# A minibinder against a Pseudomonas DUF4376 protein

The target was a DUF4376 domain-containing protein from Pseudomonas.

Target sequence: MNIYELINGIWTGNSKEVTPFDGRPLNWVRTDVEPPTLSGAEVARWTGEGWETLAESPPDPAPAPDWPALIATRRWLAETSGTTFGGMPIDTERDSQALLTGAVVAAMQDPAYSVRWKTSAGFVDLSSPQIIAVASAVRAYVQACFNREAELLDAVADGSITAEMLEEGWPA

Starting binder sequence: FRSPFDLIVNFAELLAATGGNPTKAQVQSYKDAAERLFRETDSRQDKYIYSLLIGLADKLLAR

Structure prediction before any mutation:
Amino acid sequence: MNIYELINGIWTGNSKEVTPFDGRPLNWVRTDVEPPTLSGAEVARWTGEGWETLAESPPDPAPAPDWPALIATRRWLAETSGTTFGGMPIDTERDSQALLTGAVVAAMQDPAYSVRWKTSAGFVDLSSPQIIAVASAVRAYVQACFNREAELLDAVADGSITAEMLEEGWPA
Amino acid sequence: FRSPFDLIVNFAELLAATGGNPTKAQVQSYKDAAERLFRETDSRQDKYIYSLLIGLADKLLAR
Repeated sequence: MNIYELINGIWTGNSKEVTPFDGRPLNWVRTDVEPPTLSGAEVARWTGEGWETLAESPPDPAPAPDWPALIATRRWLAETSGTTFGGMPIDTERDSQALLTGAVVAAMQDPAYSVRWKTSAGFVDLSSPQIIAVASAVRAYVQACFNREAELLDAVADGSITAEMLEEGWPA
Repeated sequence: FRSPFDLIVNFAELLAATGGNPTKAQVQSYKDAAERLFRETDSRQDKYIYSLLIGLADKLLAR
């Protein structure tokens, strides 16, 4: 009884005689069907029941996408795209989060604190409660981006991920 | 908590929701988180922010 080594279903030319008690490596097939005689560039493909002779080696399959990297890049794009609060455009970039952190610290210590805040639509005055409300909106928006990333990583793990899913489900 | 921003905004929300009168257990929970994150980060800016939160938490615990 023989086992035959396969790469992508193509016989490598390696075979081994085995007993019923020998283990079988993962990418080997056990069969009583002898591979065909090959000449030139011919290769043998395992069909599940026997051998198919191909005139030449098929191209290697494309590698699987690096889904975690693609998802992280898409999450970064969504995370940094901005949002709105009460119709006001709000920058959500990491630098804006850092600036909001400082403003929230000041607002927590002083209810009378206010700041002139730059938006893409110009400067607005934000009171201490408004600073906290804007920061809460930015935090919620960023968290929704990371929640979507986690969902997509779950889809990677269960094999259901598709390229279309990368463009869907991000917060507005 | 992922960042100083996450922690400080959550604490500010607690203060707003309680009218500046959170329970000492609530304040202690945020202080413990800030102390842990202070120890874990290599960022001087993050350490500074966590230290400000710890100081505010200590004032509230002392009341």

Every structure and every effect on binding described here was computed, and should be read as a plausible estimate, not a measurement.

## The first helix at positions 9 and 5

The first design put methionine in place of Val9, in the binder's first helix, and computed binding went down. Valine had rested against Ala135, Ser136 and Arg139 of the target. Methionine kept these partners and reached the target's Val104 too, while the binder's Asn10 gained a hydrogen bond to target Arg139 and its Leu56 met target Gln109. However, the binder's Ile8 and Ala12 parted from target Met108 and Ile132, respectively. The longer side chain probably shifted the helix at its neighbors' expense. The starting sequence remained the incumbent, the best design so far and the basis for the next change.

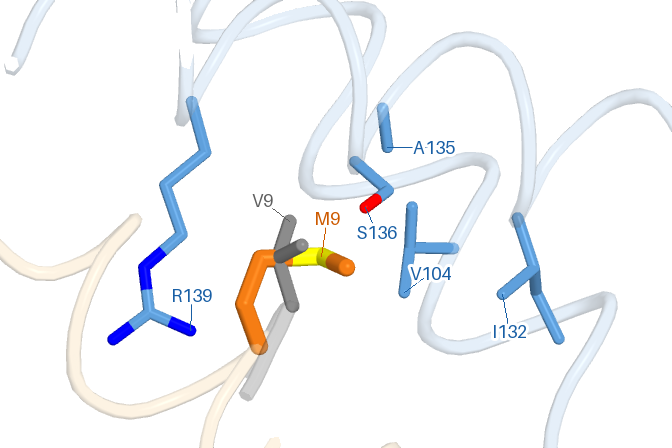
Methionine (orange) in place of the binder's Val9 (gray), with target residues Val104, Ile132, Ala135, Ser136 and Arg139 in blue. Only one of the repeated predictions is pictured each time, with dashes for its possible hydrogen bonds; the text goes by what most predictions agree on, which may be fewer bonds.

Tyrosine in place of Val9 was predicted to destabilize the complex severely. The binder could no longer be placed reliably on the target, so there were no new contacts to interpret. A rigid aromatic ring was presumably too bulky for the space that valine had occupied against the target's Ala135 and Ser136.

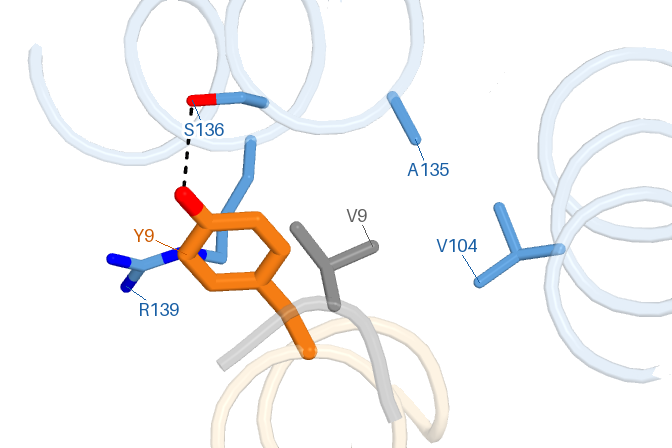
Tyrosine in place of the binder's Val9, with target residues Val104, Ala135, Ser136 and Arg139.

Histidine in place of Phe5, one turn earlier in the same helix, was strongly disfavored by the calculation. Phenylalanine had lain among the target's Gln97, Leu100, Thr101, Ala135, Val138 and Arg139, whereas histidine yielded no trustworthy arrangement of the complex. Although also aromatic, histidine is smaller and more polar, and burying its ring nitrogens near leucine and valine would probably have been costly.

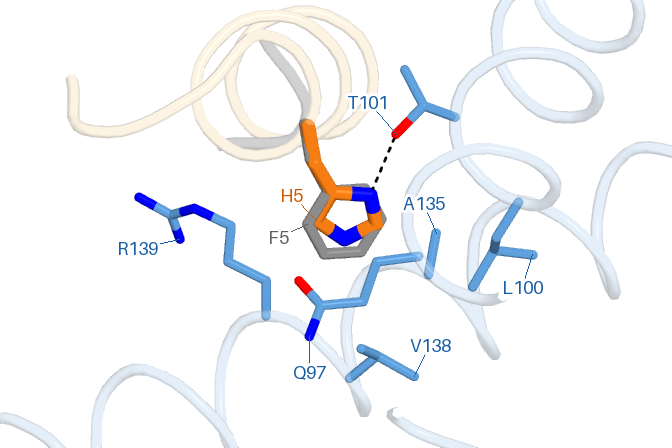
Histidine in place of the binder's Phe5, with target residues Gln97, Leu100, Thr101, Ala135, Val138 and Arg139.

## Along the target helix from Thr101 to Gln109

With phenylalanine in place of Leu56, in the binder's third helix, computed binding stayed about level. Leucine had touched the target's Met108. The ring kept that contact and extended to target Gln109, and the binder's Asn10 settled against target Arg139. The site seemed to have room for a larger hydrophobic group without rewarding it, and the incumbent stood.

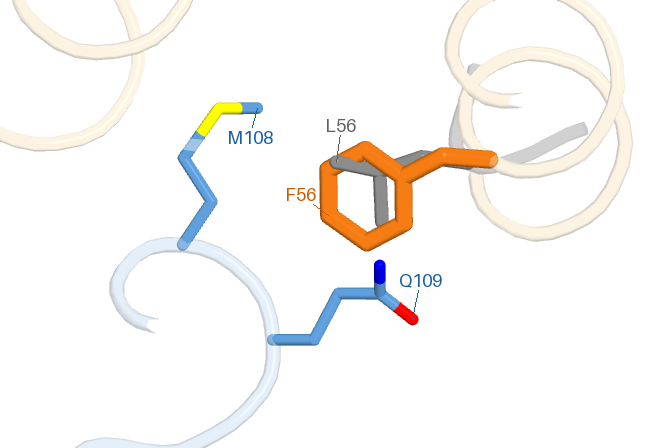
Phenylalanine in place of the binder's Leu56, with target residues Met108 and Gln109.

Isoleucine in place of Leu52, also in the third helix, was predicted to be harmless but no improvement. Both isomers leaned on the target's Val105, and the only added contact was between the binder's Leu56 and target Gln109. The position of the branch apparently mattered little at this spot, and leucine stayed.

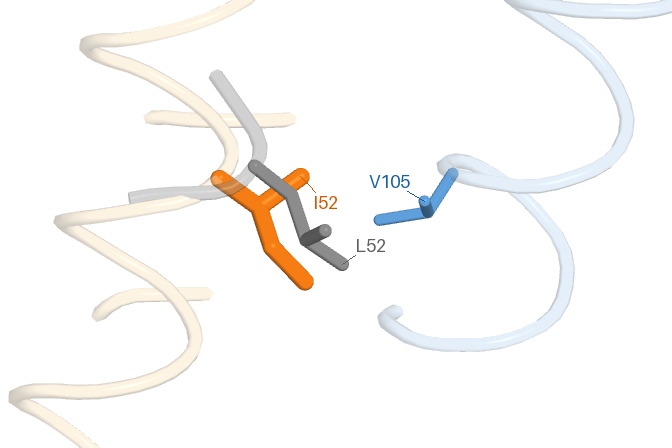
Isoleucine in place of the binder's Leu52, with target residue Val105.

Glutamine in place of Ile8, in the first helix, was expected to hurt binding badly. Isoleucine had covered a largely nonpolar patch made of the target's Thr101, Val104, Val105 and Met108. With glutamine, no dependable binding geometry emerged. An amide pressed onto that patch would probably have given up its hydrogen bonds to water and found few replacements.

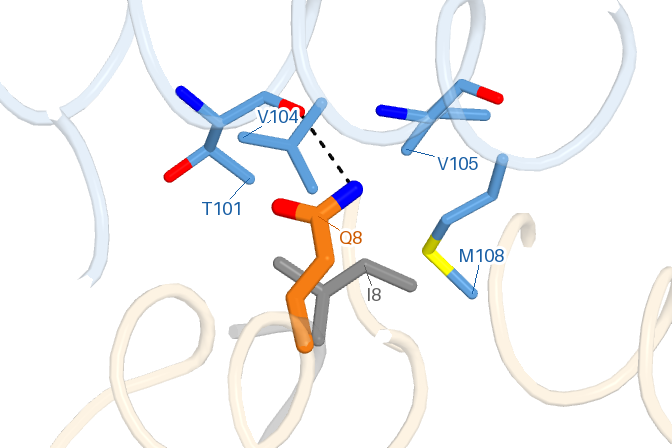
Glutamine in place of the binder's Ile8, with target residues Thr101, Val104, Val105 and Met108.

Valine in place of Ile49, in the third helix, was neither favored nor disfavored by the calculation. The shorter side chain still reached the target's Thr101, while the binder's Leu56 traded target Met108 for Gln109. Isoleucine's extra carbon thus seemed to contribute little, and the change was not carried forward.

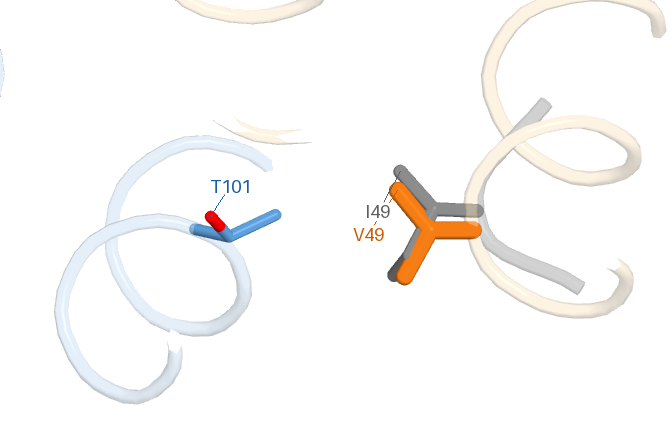
Valine in place of the binder's Ile49, with target residue Thr101.

## The first helix between the target's helices

Aspartate in place of Val9 sent computed binding sharply down. Since valine had touched the target's Arg139, a salt bridge was conceivable, but the calculation found no convincing placement for the binder. Valine had also lain against target Ala135 and Ser136, and stripping water from a carboxylate in such close quarters probably cost more than the arginine could repay. Aspartate is a poor helix former as well.

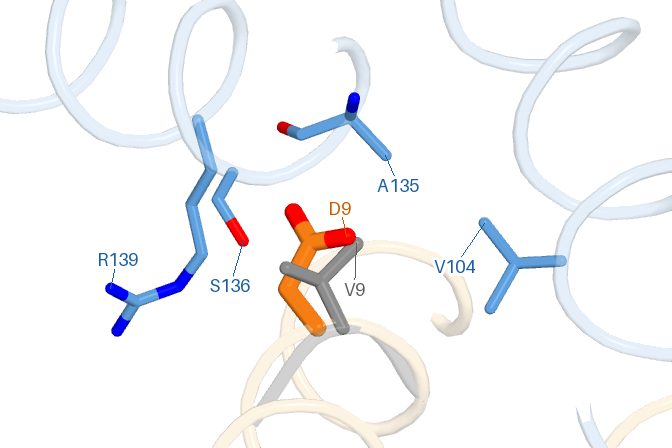
Aspartate in place of the binder's Val9, laid onto the earlier design's pose, with target residues Val104, Ala135, Ser136 and Arg139.

Arginine in place of Leu15, farther along the first helix, was predicted to leave the stability of the complex much as it was. Leucine had only grazed the target's Met108, and arginine made fuller contact with it. At a peripheral position, arginine can lay its hydrocarbon stem on a neighbor and leave its charge in water, which may explain the tolerance. The incumbent kept its leucine.

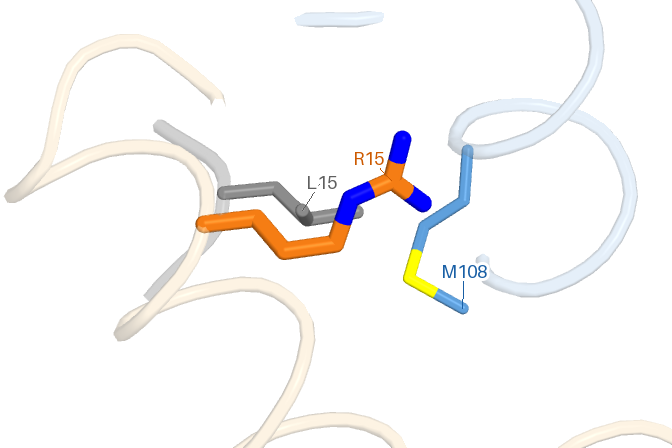
Arginine in place of the binder's Leu15, with target residue Met108.

Valine in place of Ile8 was predicted to stabilize the complex, and this design became the incumbent. Valine retained the target's Thr101, Val104 and Val105 but no longer reached Met108. Nothing was gained elsewhere, so the contacts alone did not explain the improvement. Possibly the smaller side chain, still nonpolar and still branched at its beta carbon, let the helix sit with less crowding.

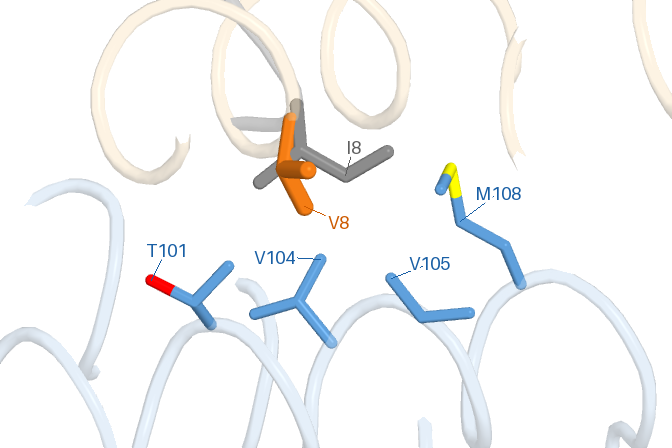
Valine in place of the binder's Ile8, with target residues Thr101, Val104, Val105 and Met108.

On the incumbent carrying Val8, tyrosine in place of Phe5 was disfavored by the calculation. The ring kept all of phenylalanine's partners and added a hydrogen bond to the backbone of the target's Ala135. That bond may have been too poor a return for taking a hydroxyl out of water, or the added oxygen may have strained the fit.

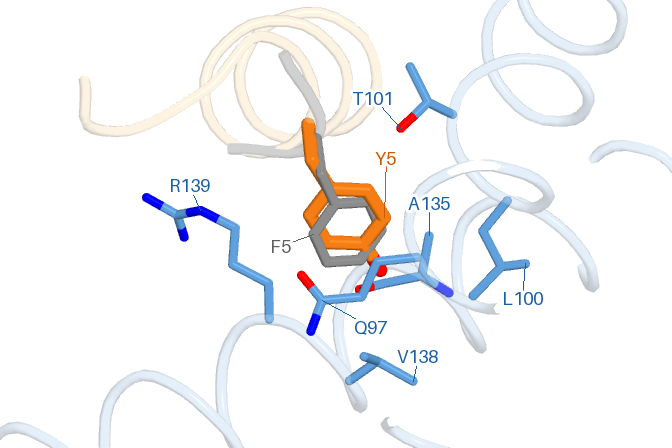
Tyrosine in place of the binder's Phe5, with target residues Gln97, Leu100, Thr101, Ala135, Val138 and Arg139.

Tyrosine in place of Val9, now tried beside Val8, was predicted to be very harmful. Valine's contacts with the target's Ala135, Ser136 and Arg139 again gave way to a complex too uncertain to interpret. Trimming the adjacent binder residue had apparently made no room for the ring.

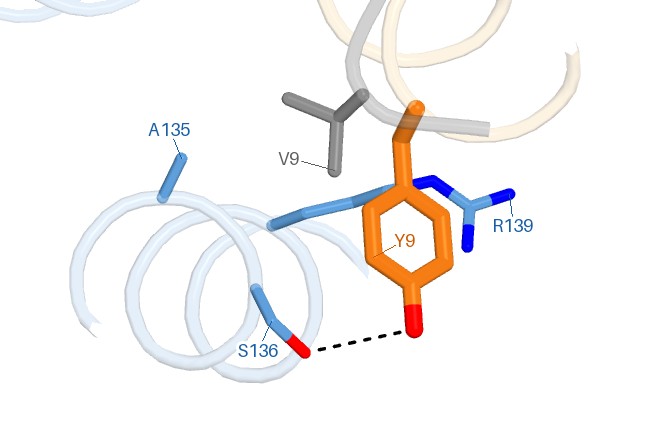
Tyrosine in place of the binder's Val9, with target residues Ala135, Ser136 and Arg139.

With leucine in place of Val8, computed binding fell steeply. Leucine kept the target's Thr101, Val104 and Val105 and reached Met108, but the binder's Ala12 lost target Ile132 and its Leu15 lost target Met108. Size alone was an unlikely explanation, because isoleucine is equally large and had touched the same residues without dislodging Ala12. Leucine branches one carbon farther from the backbone, and bulk in that place may have propped the following turns of the helix away from the target.

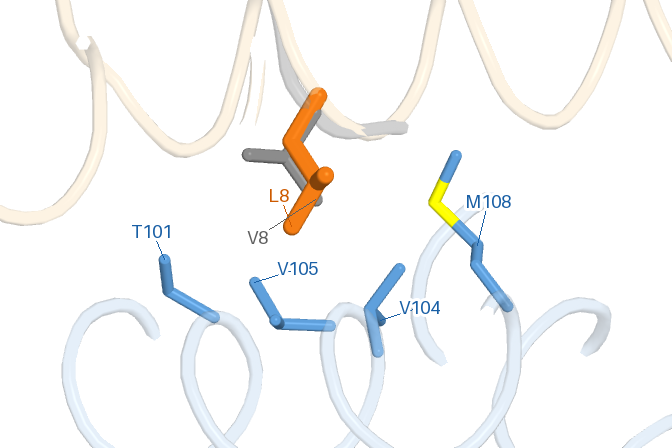
Leucine in place of the binder's Val8, with target residues Thr101, Val104, Val105 and Met108.

Isoleucine in place of Phe5 was expected to hurt binding. Of the ring's partners on the target, only Ala135 and Val138 remained, and the binder's Arg2 lost its hydrogen bond to target Gln143. New contacts from the binder's Asp6, Gln45 and Leu56 to target Arg139, Ala98 and Gln109, respectively, did not compensate. Taken with histidine and tyrosine, this suggested that the pocket needed both the breadth of a ring and a wholly nonpolar side chain.

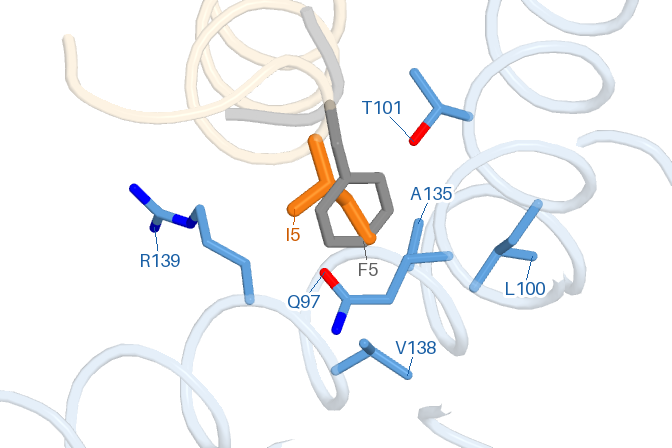
Isoleucine in place of the binder's Phe5, with target residues Gln97, Leu100, Thr101, Ala135, Val138 and Arg139.

## The rim near the target's Ile132

Valine in place of Ala16, toward the end of the first helix, raised computed binding. Alanine had made no lasting contact with the target, whereas valine reached its Ile132. The added methyl groups plausibly extended the hydrophobic interface at its edge, and no other contact was lost. The design with both Val8 and Val16 became the incumbent.

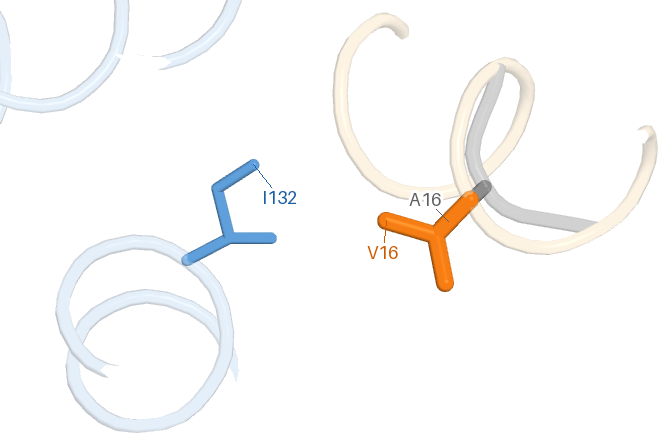
Valine in place of the binder's Ala16, with target residue Ile132.

## The binder's third helix

Glutamate in place of Asp58 was predicted to be neutral. Neither side chain engaged the target consistently, and the change preserved the negative charge, so there was probably little for the interface to respond to. Aspartate was retained.

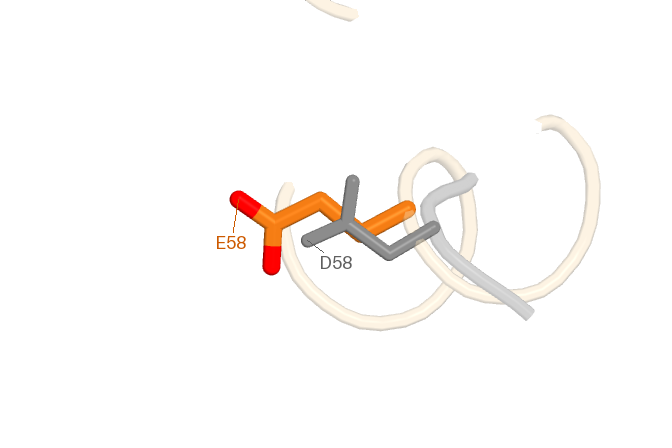
Glutamate in place of the binder's Asp58, with no target residue near enough to be drawn.

Methionine in place of Leu53 left computed binding essentially unchanged. Leucine had merely brushed the target's Val105 and Met108. Methionine settled against Met108, but the binder's Phe11 lost its own contact with that residue. One contact seemed to have been exchanged for another, and the incumbent remained.

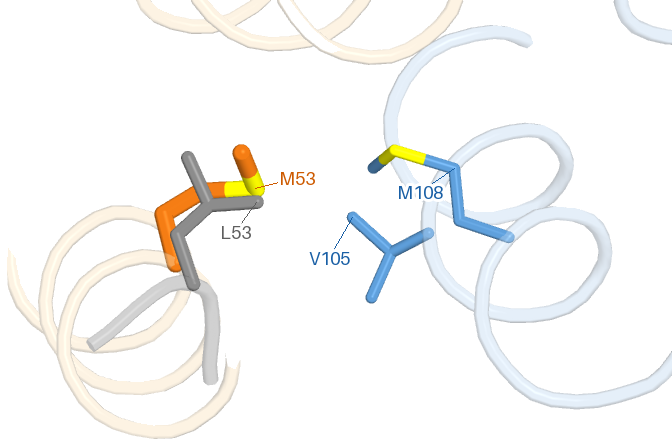
Methionine in place of the binder's Leu53, with target residues Val105 and Met108.

Leucine in place of Ile49 was favored by the calculation and was kept. In the incumbent, isoleucine had only skimmed the target's Thr101 and Val105, while leucine lay against Ala98 and Thr101. Elsewhere, the target's Arg139 gained a salt bridge and a backbone hydrogen bond with the binder's Asp6, as well as contact with its Asn10. In exchange, the binder's Phe5 no longer packed against target Thr101, nor its Val16 against target Ile132. Since valine at position 49 had earlier made no difference, leucine's more distant branch may have supplied a better shape and slightly reseated the binder. Its greater preference for helices may also have contributed.

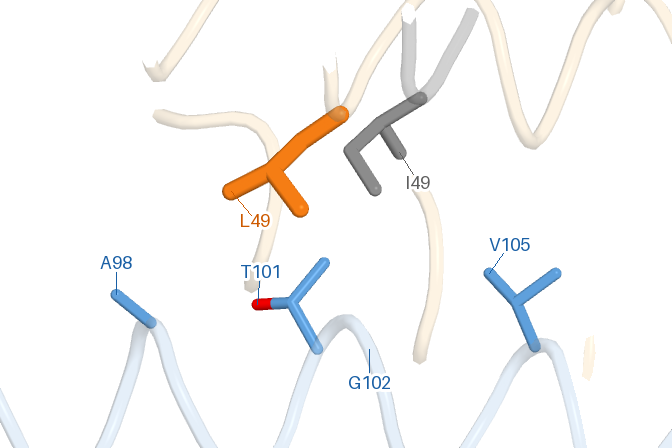
Leucine in place of the binder's Ile49, with target residues Ala98, Thr101, Gly102 and Val105.

## The interface as a whole

The best design carried valine in place of Ile8, valine in place of Ala16 and leucine in place of Ile49. Its computed binding was far better than that of the start, and its interface was predicted with confidence.

Final binder sequence: FRSPFDLVVNFAELLVATGGNPTKAQVQSYKDAAERLFRETDSRQDKYLYSLLIGLADKLLAR

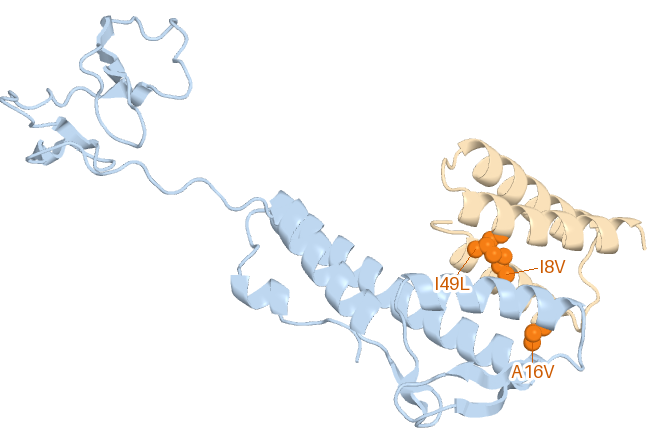
The whole final complex, with the target in pale blue, the binder in pale orange and the changed side chains Val8, Val16 and Leu49 as orange spheres.

The predictions favored a binder whose first helix carried the interface through closely fitted nonpolar side chains. These were phenylalanine at position 5, in the pocket around target Leu100, Ala135 and Val138; valine at position 8, against target Thr101, Val104 and Val105; and valine at position 9, against target Ala135 and Arg139. The binder's Phe11, Ala12 and Leu15 continued this surface over target Met108. Polar links bordered it, from binder Arg2 to target Gln143, Asp6 and Glu13 to target Arg139, Glu13 to target Ser136, and Lys59 to target Gln109, although no change tested those binder residues directly.

Toward the edges, the calculation preferred leucine at position 49 and valine at position 16, even though the latter's contact with target Ile132 did not persist in the final model. Binder positions 15, 52, 53, 56 and 58 tolerated the alternatives tried, without predicted gain. The changes to avoid, by these predictions, were polar or charged groups at positions 5, 8 and 9, loss of the ring at 5, leucine at 8, and long or bulky side chains at 9. At these central positions, a close match of shape appeared to be worth more than an added contact.